Mutating a nanobody against a Streptomyces peptidoglycan binding-like protein

The target is a peptidoglycan binding-like domain-containing protein from Streptomyces, or possibly one domain of it.

Target sequence: MNPCDDYAAVETAAGTVWLPVCSGTDTTCELRWEHQGPEHKSPAALALQVSLNQCYNQGLTEDGYFGPVTEAALKRVQAQIGAFVDGVYGPFTRDAMLHAGTWGDERIRYNGPGGT

Starting nanobody, numbered sequentially rather than by an antibody scheme: QVQLVESGGGLVQPGGSLRLSCAASGFTVEDYYMYWVRQAPGKGPEWLSHMSHNLGFTKYTDSVKGRFTISRDNAKNTLYLQMNSLKPDDTAVYYCVARDSTSYRLYYWGQGTQVTVSS

The two are predicted to dock like this:
């Protein structure tokens, strides 16, 4: 599975959400701690941090660094929503969690590429 | 106090260009998520472009991608929207909007600037 390297505004029936993507608009991708230092910033990690904060009150610094603090927050959320608790953001966790709307304080489920 | 003041709107022919400015005071633009939002007559607000705070990542809605460019000048504490290849459908009031990176619910709006694209 390709790593998520960016984020995009993705339309759903309930509204538009920020999602991690690869190859421009592909939402089938993964994010994980790469064990690099905090200088390794990612737009994809930023989008995940925003959703974890807005939808799950995780209190992350929105710095685009997927590090041990972000991994721990993701594991807490995975446990809460019934996803596999591995600290890896992928299609299963993507579909199980709420995501920050592109505008305002909306919290919206994404149901996969075909599931609007 | 947070203030946002837009300028640079006006009447332009299709295919023309405009550059909107948003002068900010009461906060540093690079500490906030910044947006350009427009509202056409009879429609709800449409976000067009956003810039993340210190990281400076930019995103665009599909209708303006490739035509509009968001930027900022941190020394002038000012956000810009360069609008090229303007179409009649771009006619709207354009707003600069700021969101504190520590509070996802608190948005500050400018007064808006009118852009009219007509032949």
């Amino acid at each position: 599975m390709n790593p998520c390297d960016d984020y995009a505004a993705v339309e759903t029936a309930a509204g538009t959400v920020w999602l991690p993507v690869c190859s421009g608009t592909d939402t089938t991708c993964e994010l994980r701690w790469e064990h690099q230092g905090p200088e390794h910033k990612s737009p994809a990690a930023l989008a995940l941090q925003v959703s974890l904060n807005q939808c799950y009150n995780q209190g992350l610094t929105e710095d685009g660094y997927f590090g041990p603090v972000t991994e721990a927050a993701l594991k807490r959320v995975q446990a809460q929503i019934g996803a596999f608790v591995d600290g890896v953001y992928g299609p299963f966790t993507r579909d199980a969690m709420l995501h920050a709307g592109t505008w305002g304080d909306e919290r919206i489920r994404y149901n996969g590429p075909g599931g609007t | 106090q947070v203030q946002l003041v837009e300028s640079g709107g006006g009447l332009v022919q299709p295919g023309g260009s405009l550059r909107l400015s948003c002068a900010a005071s009461g906060f540093t633009v690079e500490d906030y998520y910044m947006y350009w939002v427009r509202q056409a007559p009879g429609k709800g607000p449409e976000w067009l472009s956003h810039m993340s705070h210190n990281l400076g990542f930019t995103k665009y809605t599909d209708s303006v991608k490739g035509r509009f460019t968001i930027s900022r000048d941190n020394a002038k504490n000012t956000l810009y929207l360069q609008m090229n290849s303007l179409k009649p459908d771009d006619t709207a009031v354009y707003y600069c909007v700021a969101r504190d990176s520590t509070s996802y619910r608190l948005y500050y709006w400018g007064q808006g600037t009118q852009v009219t694209v007509s032949s």

All structures and binding outcomes here are computed predictions, not measurements.

The first candidate carries the binder mutations Y35→H and R105→H. In CDR1, Y35 rests against target W103. In CDR3, R105 forms a salt bridge with target D105 but lies near the positive charge of target R107. With both introduced, predicted affinity rises sharply, and this candidate becomes the incumbent, the design on which further mutations are made. H35 keeps the tryptophan contact and hydrogen-bonds to the backbone of target T102, while H105 packs against target Q54 and D105 and hydrogen-bonds to target N57, D105 and R107. Relief of charge repulsion plausibly helps, though either mutation could account for the gain.

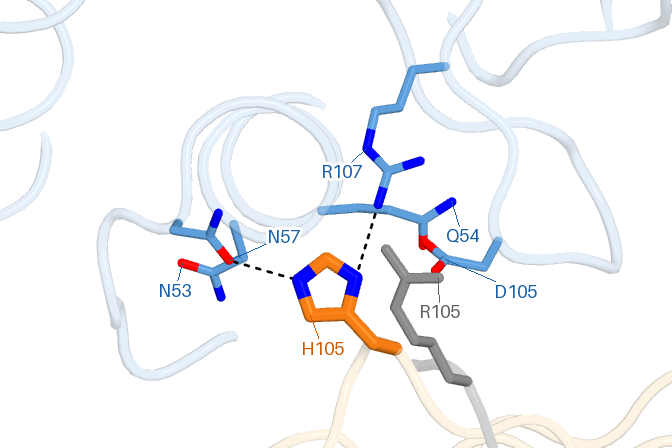
R105→H beside target Q54, N57, D105 and R107, with the old side chain gray, the new one orange and target residues blue. Only one of the repeated predictions is pictured each time, with dashes for its possible hydrogen bonds; a bond that most other predictions lack is treated as absent in the text.

The next candidate combines S52→F in CDR2 with S101→H in CDR3. S52 only grazes target Y7 and L46, and S101 grazes target E62. The computed verdict is reduced binding, so the incumbent stays. F52 does pack against Y7 and L46, while H101 remains marginal. Contacts disappear elsewhere, including the hydrogen bond from binder H53 to the target E62 backbone, which suggests that the added bulk disturbs the fit.

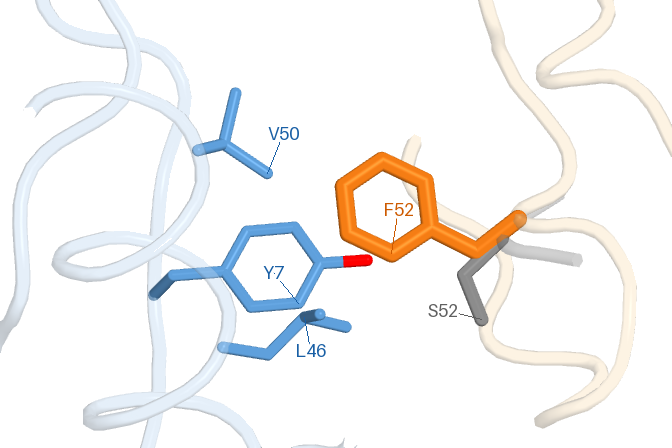
S52→F beside target Y7, L46 and V50.

Y107→W changes a CDR3 tyrosine that lies against target W103, G104 and D105 and hydrogen-bonds to target Q54 and the G104 backbone. In predicted binding, this makes the nanobody superior to the incumbent, and W107 is carried forward. The tryptophan keeps the packing without those hydrogen bonds, and binder R99 also loses its bond to target Q54. The larger ring probably covers this patch well enough to outweigh the polar losses.

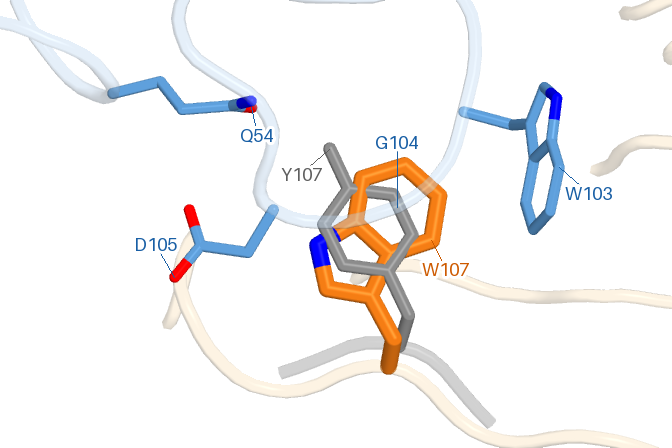
Y107→W beside target Q54, W103, G104 and D105.

H105→S comes with the reversion W107→Y. H105 packs against target Q54 and D105 and hydrogen-bonds to N57 and D105, while W107 covers target W103 through D105. With these introduced, modelled affinity falls steeply. Y107 regains its hydrogen bonds, but S105 hardly reaches target D105 and R107. The drop seems larger than undoing the tryptophan would explain, implying that the histidine's reach matters too.

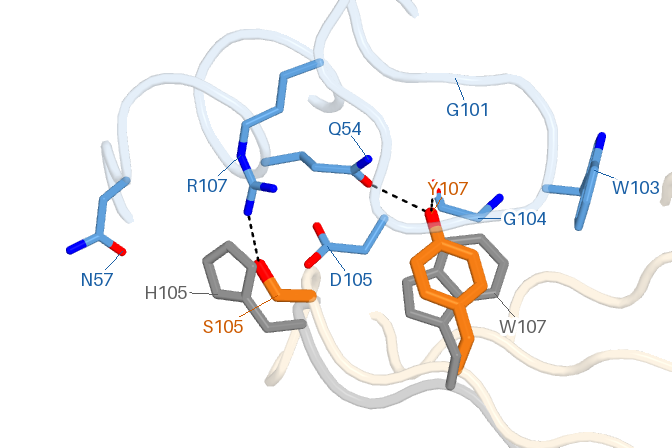
W107→Y and H105→S near target Q54, N57, W103 and D105.

Y33→H and F57→I replace aromatic residues in CDR1 and CDR2. Y33 touches target V50 and hydrogen-bonds to target E62, and F57 sits against target Y7, P43 and L46. The predicted verdict is essentially unchanged binding, and neither is kept. H33 preserves the E62 bond but leaves V50, and I57 leaves L46. Binder Y104 gains hydrogen bonds to target N57 and the G59 backbone while binder H105 loses contacts, so gains may offset losses.

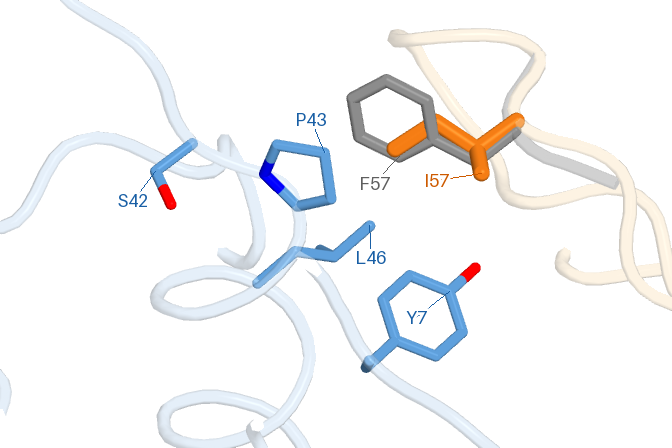
F57→I beside target Y7, S42, P43 and L46.

S52→G removes the small side chain that skims target Y7 and L46. The resulting binder is predicted to be far inferior to the incumbent. G52 makes no lasting contact, binder Y33 leaves target V50, and binder H35 loses its bond to target T102. Since phenylalanine here was also part of a losing candidate, serine may support the shape of CDR2, with glycine too flexible and a ring too bulky.

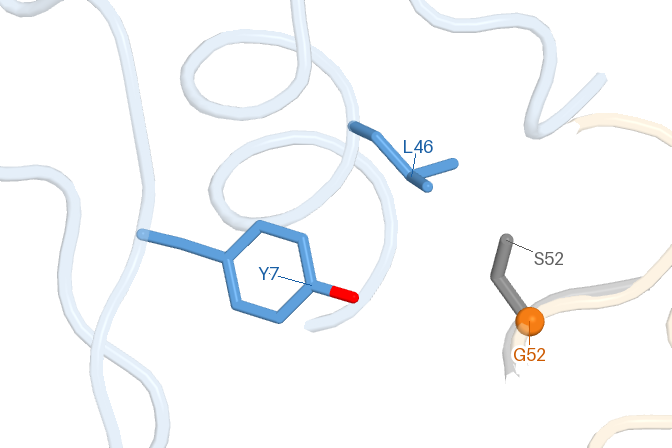
S52→G beside target Y7 and L46.

Another candidate pairs K59→R with Y104→M. K59, in CDR2, forms a salt bridge with target D6, hydrogen-bonds to the target Y7 backbone and lies along Y7 and W18. Y104, in CDR3, rests on target N53, Q54 and N57. With both in place, expected affinity drops markedly. R59 reproduces the lysine's contacts, whereas M104 keeps only N53 and neighbouring binder H105 loses its hydrogen bonds. The visible damage is mostly in CDR3, but that does not clear the arginine.

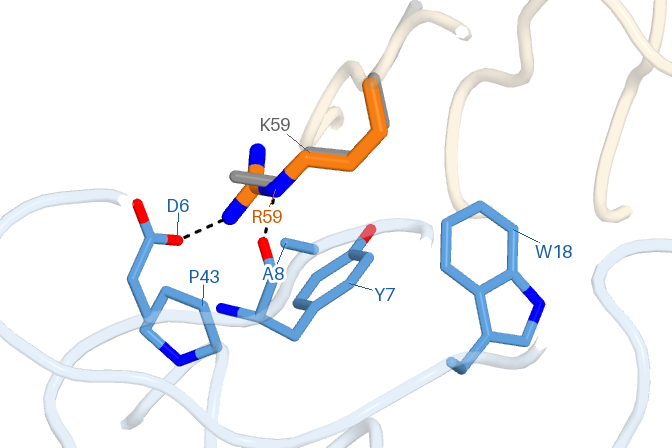
K59→R beside target D6, Y7 and W18.

S101→I and Y104→F both alter CDR3, where the serine brushes target E62 and the tyrosine meets target N53, Q54 and N57. The modelled verdict is weaker binding. I101 remains peripheral, and F104 shifts to target N53 and G59. Losing the hydroxyl may make the ring less suited to these polar amides, although its effect cannot be separated from the isoleucine's.

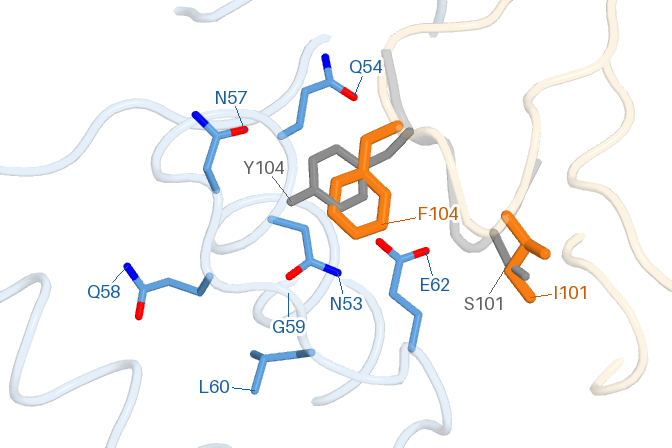
Y104→F and S101→I near target N53, Q54, N57, G59 and E62.

F57→L and R99→A change the ring that touches target Y7, P43 and L46 and the CDR3 arginine that forms a salt bridge with target E62. The pair leaves predicted binding far below the incumbent's. L57 retains only P43, and A99 has no stable contact. Thinner hydrophobic packing and the missing charge pair probably both cost something.

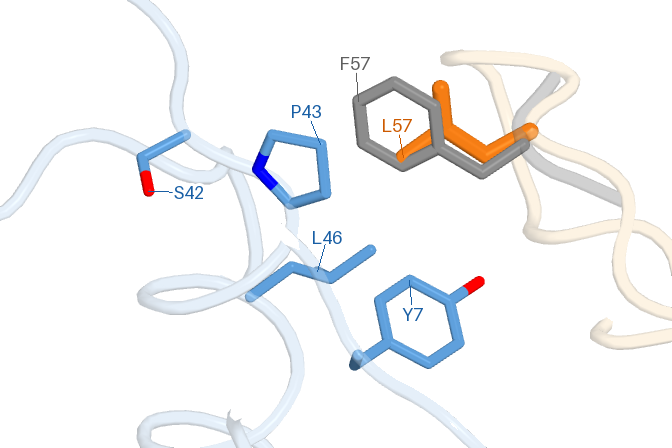
F57→L beside target Y7, S42, P43 and L46.

Y33→G removes the ring that meets target V50 and E62, while F57→Y adds a hydroxyl to the one against target Y7, P43 and L46. With these introduced, computed affinity falls a long way. Y57 keeps the same partners, but G33 loses touch with the target, and binder H105 lets go of target D105. The emptied space at position 33 is the likelier cause, though it is not tested alone.

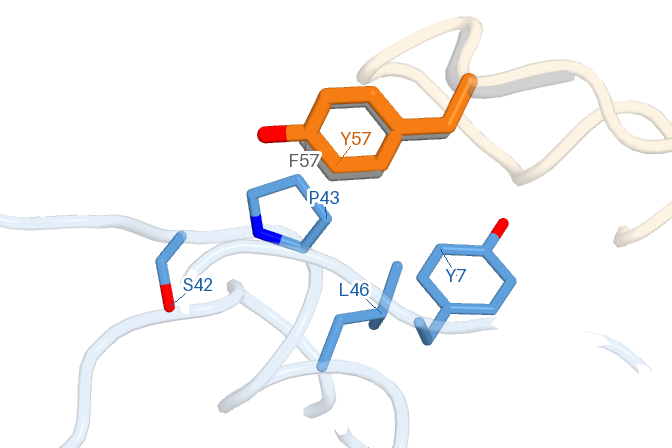
F57→Y beside target Y7, S42, P43 and L46.

H50→R and F57→S both lie in CDR2. H50 hydrogen-bonds to target Y7 and packs against Y7 and W18, and F57 covers target Y7, P43 and L46. The predicted verdict is greatly reduced binding. The nanobody cannot be placed reliably, so there are no new contacts to read. A long charged side chain may fit poorly against the target's rings, and serine offers little hydrophobic surface.

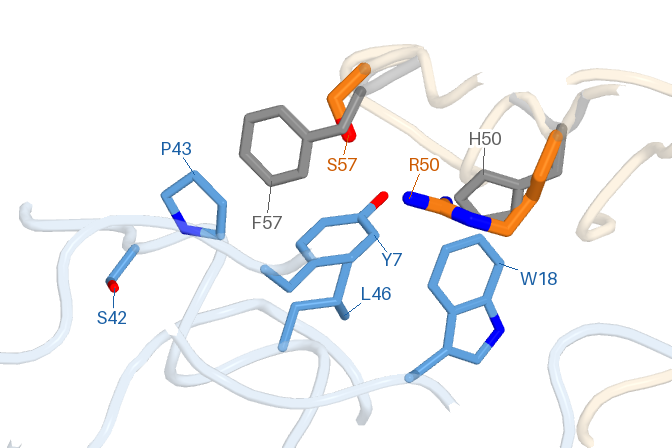
H50→R and F57→S, laid onto the earlier design's pose, near target Y7, W18, P43 and L46.

R99→H and Y104→L replace the salt bridge partner of target E62 and the ring on target N53, Q54 and N57. As a binder, this candidate is expected to be much poorer than the incumbent. H99 only skims target Q54, and L104 makes glancing contact with N53 and Q54. Both candidates lacking R99 fare badly, which is consistent with a useful salt bridge, though each carries a second mutation.

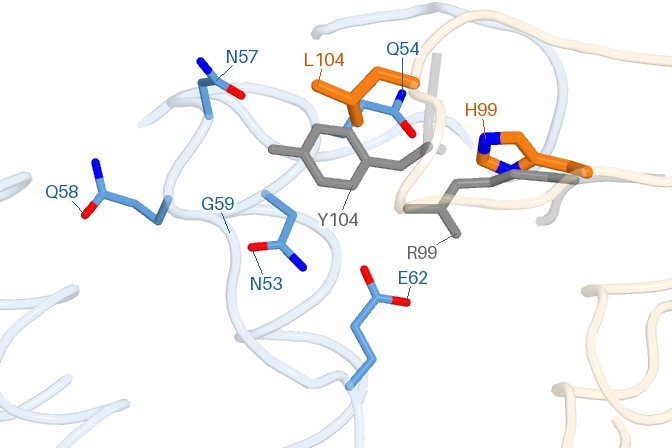
Y104→L and R99→H near target N53, Q54, N57 and E62.

H53→K in CDR2 accompanies S103→N in CDR3. H53 hydrogen-bonds to the backbone of target E62, and S103 has no regular partner on the target. With both introduced, predicted affinity rises, and this candidate becomes the incumbent. K53 packs against E62, while N103 still makes no persistent contact. Positive charge near the glutamate may help, but no salt bridge appears from K53, and the contacts do not reveal which mutation is responsible.

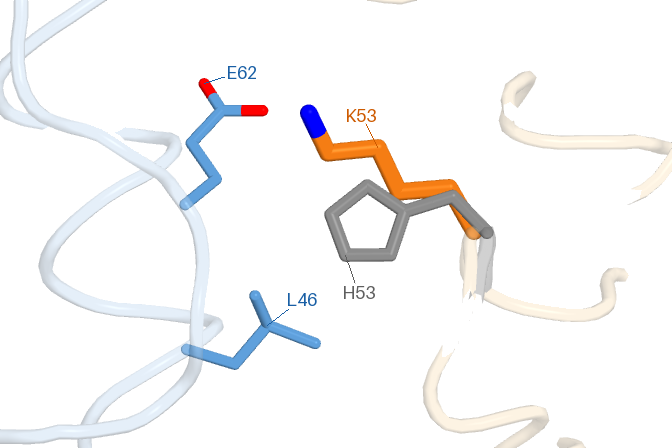
H53→K beside target L46 and E62.

Y104→S shrinks the residue lying on target N53, Q54 and N57. The computed verdict is about the same binding, and the tyrosine stays. S104 touches only Q54, and binder H105 loses its bond to target N57. The ring therefore looks dispensable in this incumbent, a warning against blaming earlier paired losses on position 104 alone.

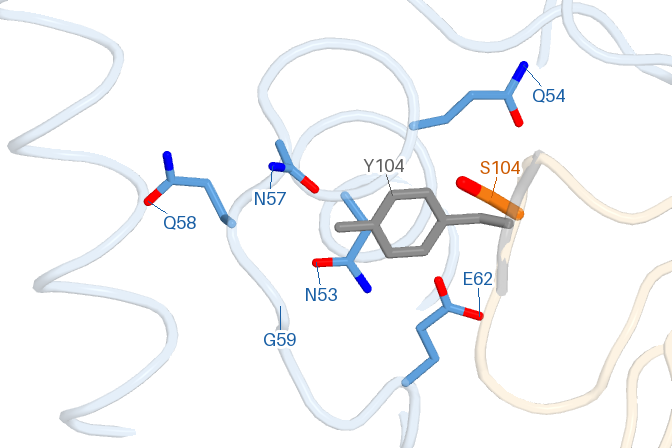
Y104→S beside target N53, Q54 and N57.

Y33→K and Y104→F change the tyrosine against target V50 and E62 and the one against target N53, Q54 and N57. Together they make the binder far inferior to the incumbent in prediction, and no dependable binding arrangement emerges. Because position 104 tolerates serine, suspicion leans toward K33. Glycine and lysine at 33 both accompany large losses while histidine does not, suggesting that a hydrogen-bonding ring suits the site.

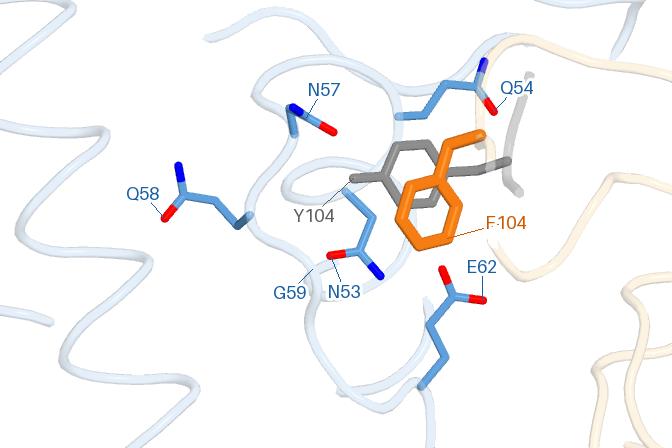
Y104→F beside target N53, Q54, N57 and G59.

H35→E and K59→I alter the histidine beside target W103 and the lysine that engages target D6, Y7 and W18. With these introduced, modelled affinity falls sharply, and the geometry of the complex is too uncertain to interpret. Glutamate would presumably bury a charge against the tryptophan, and isoleucine cannot pair with the aspartate.

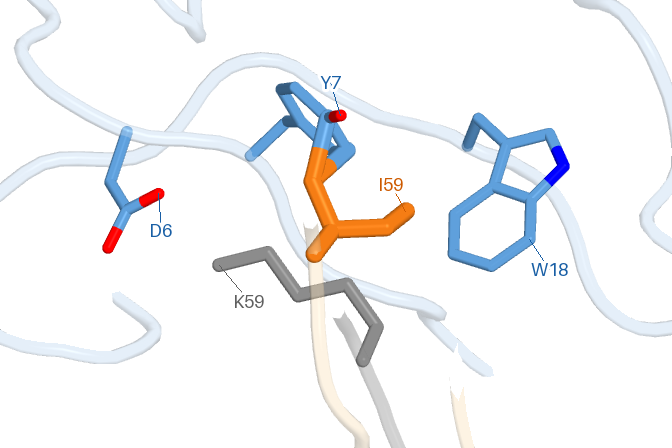
K59→I beside target D6, Y7 and W18.

H50→M and K59→W change residues that both hydrogen-bond to target Y7 and touch target W18, with K59 also pairing with target D6. The predicted verdict is much weaker binding, again without a trustworthy placement. The greasier side chains probably cannot replace the polar interactions, and tryptophan may crowd the site.

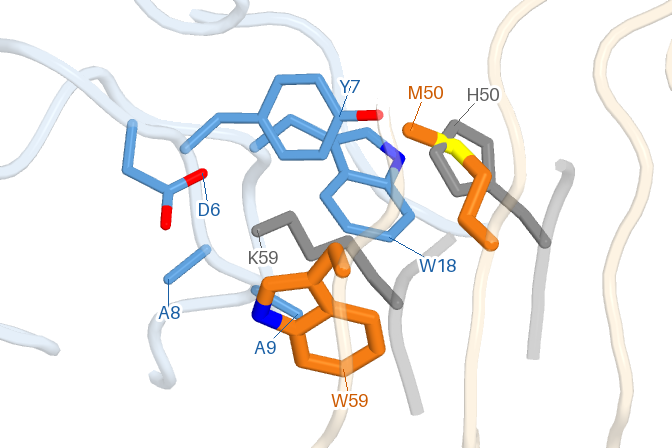
K59→W and H50→M near target D6, Y7, A9 and W18.

The best design overall carries Y35→H, H53→K, S103→N, R105→H and Y107→W. It is predicted to bind far better than the starting nanobody, with a confidently modelled interface.

Final sequence: QVQLVESGGGLVQPGGSLRLSCAASGFTVEDYYMHWVRQAPGKGPEWLSHMSKNLGFTKYTDSVKGRFTISRDNAKNTLYLQMNSLKPDDTAVYYCVARDSTNYHLWYWGQGTQVTVSS

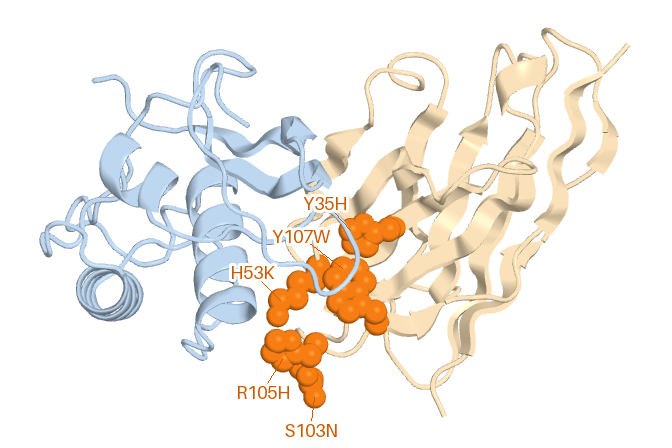
The whole final complex, with the target pale blue, the binder pale orange and side chains that differ from the start as orange spheres.

The predictions favor a binder that surrounds target W103 with H35, the framework residues V37, P45, W47 and W109, and a large aromatic at 107, where tryptophan is the only gain traced to a single mutation. Near target N57, D105 and R107, they favor histidine at binder position 105 over arginine or serine, on the evidence of paired mutations.

Around target D6, Y7 and W18, the favored designs combine packing with polar bonds through H50 and K59, and keep a bulky hydrophobic residue at 57 against target P43 and its neighbours. Around target E62, they keep a hydrogen-bonding ring at 33 and arginine at 99, and lysine at 53 may help.

The predictions argue against glycine or added bulk at binder position 52, where serine does best despite its slight contact. They also disfavor candidates that give up the salt bridges to target D6 and E62 or introduce charged side chains at 35 or 50. Enlarging binder position 101 shows no benefit, while position 104 can shrink to serine at little predicted cost.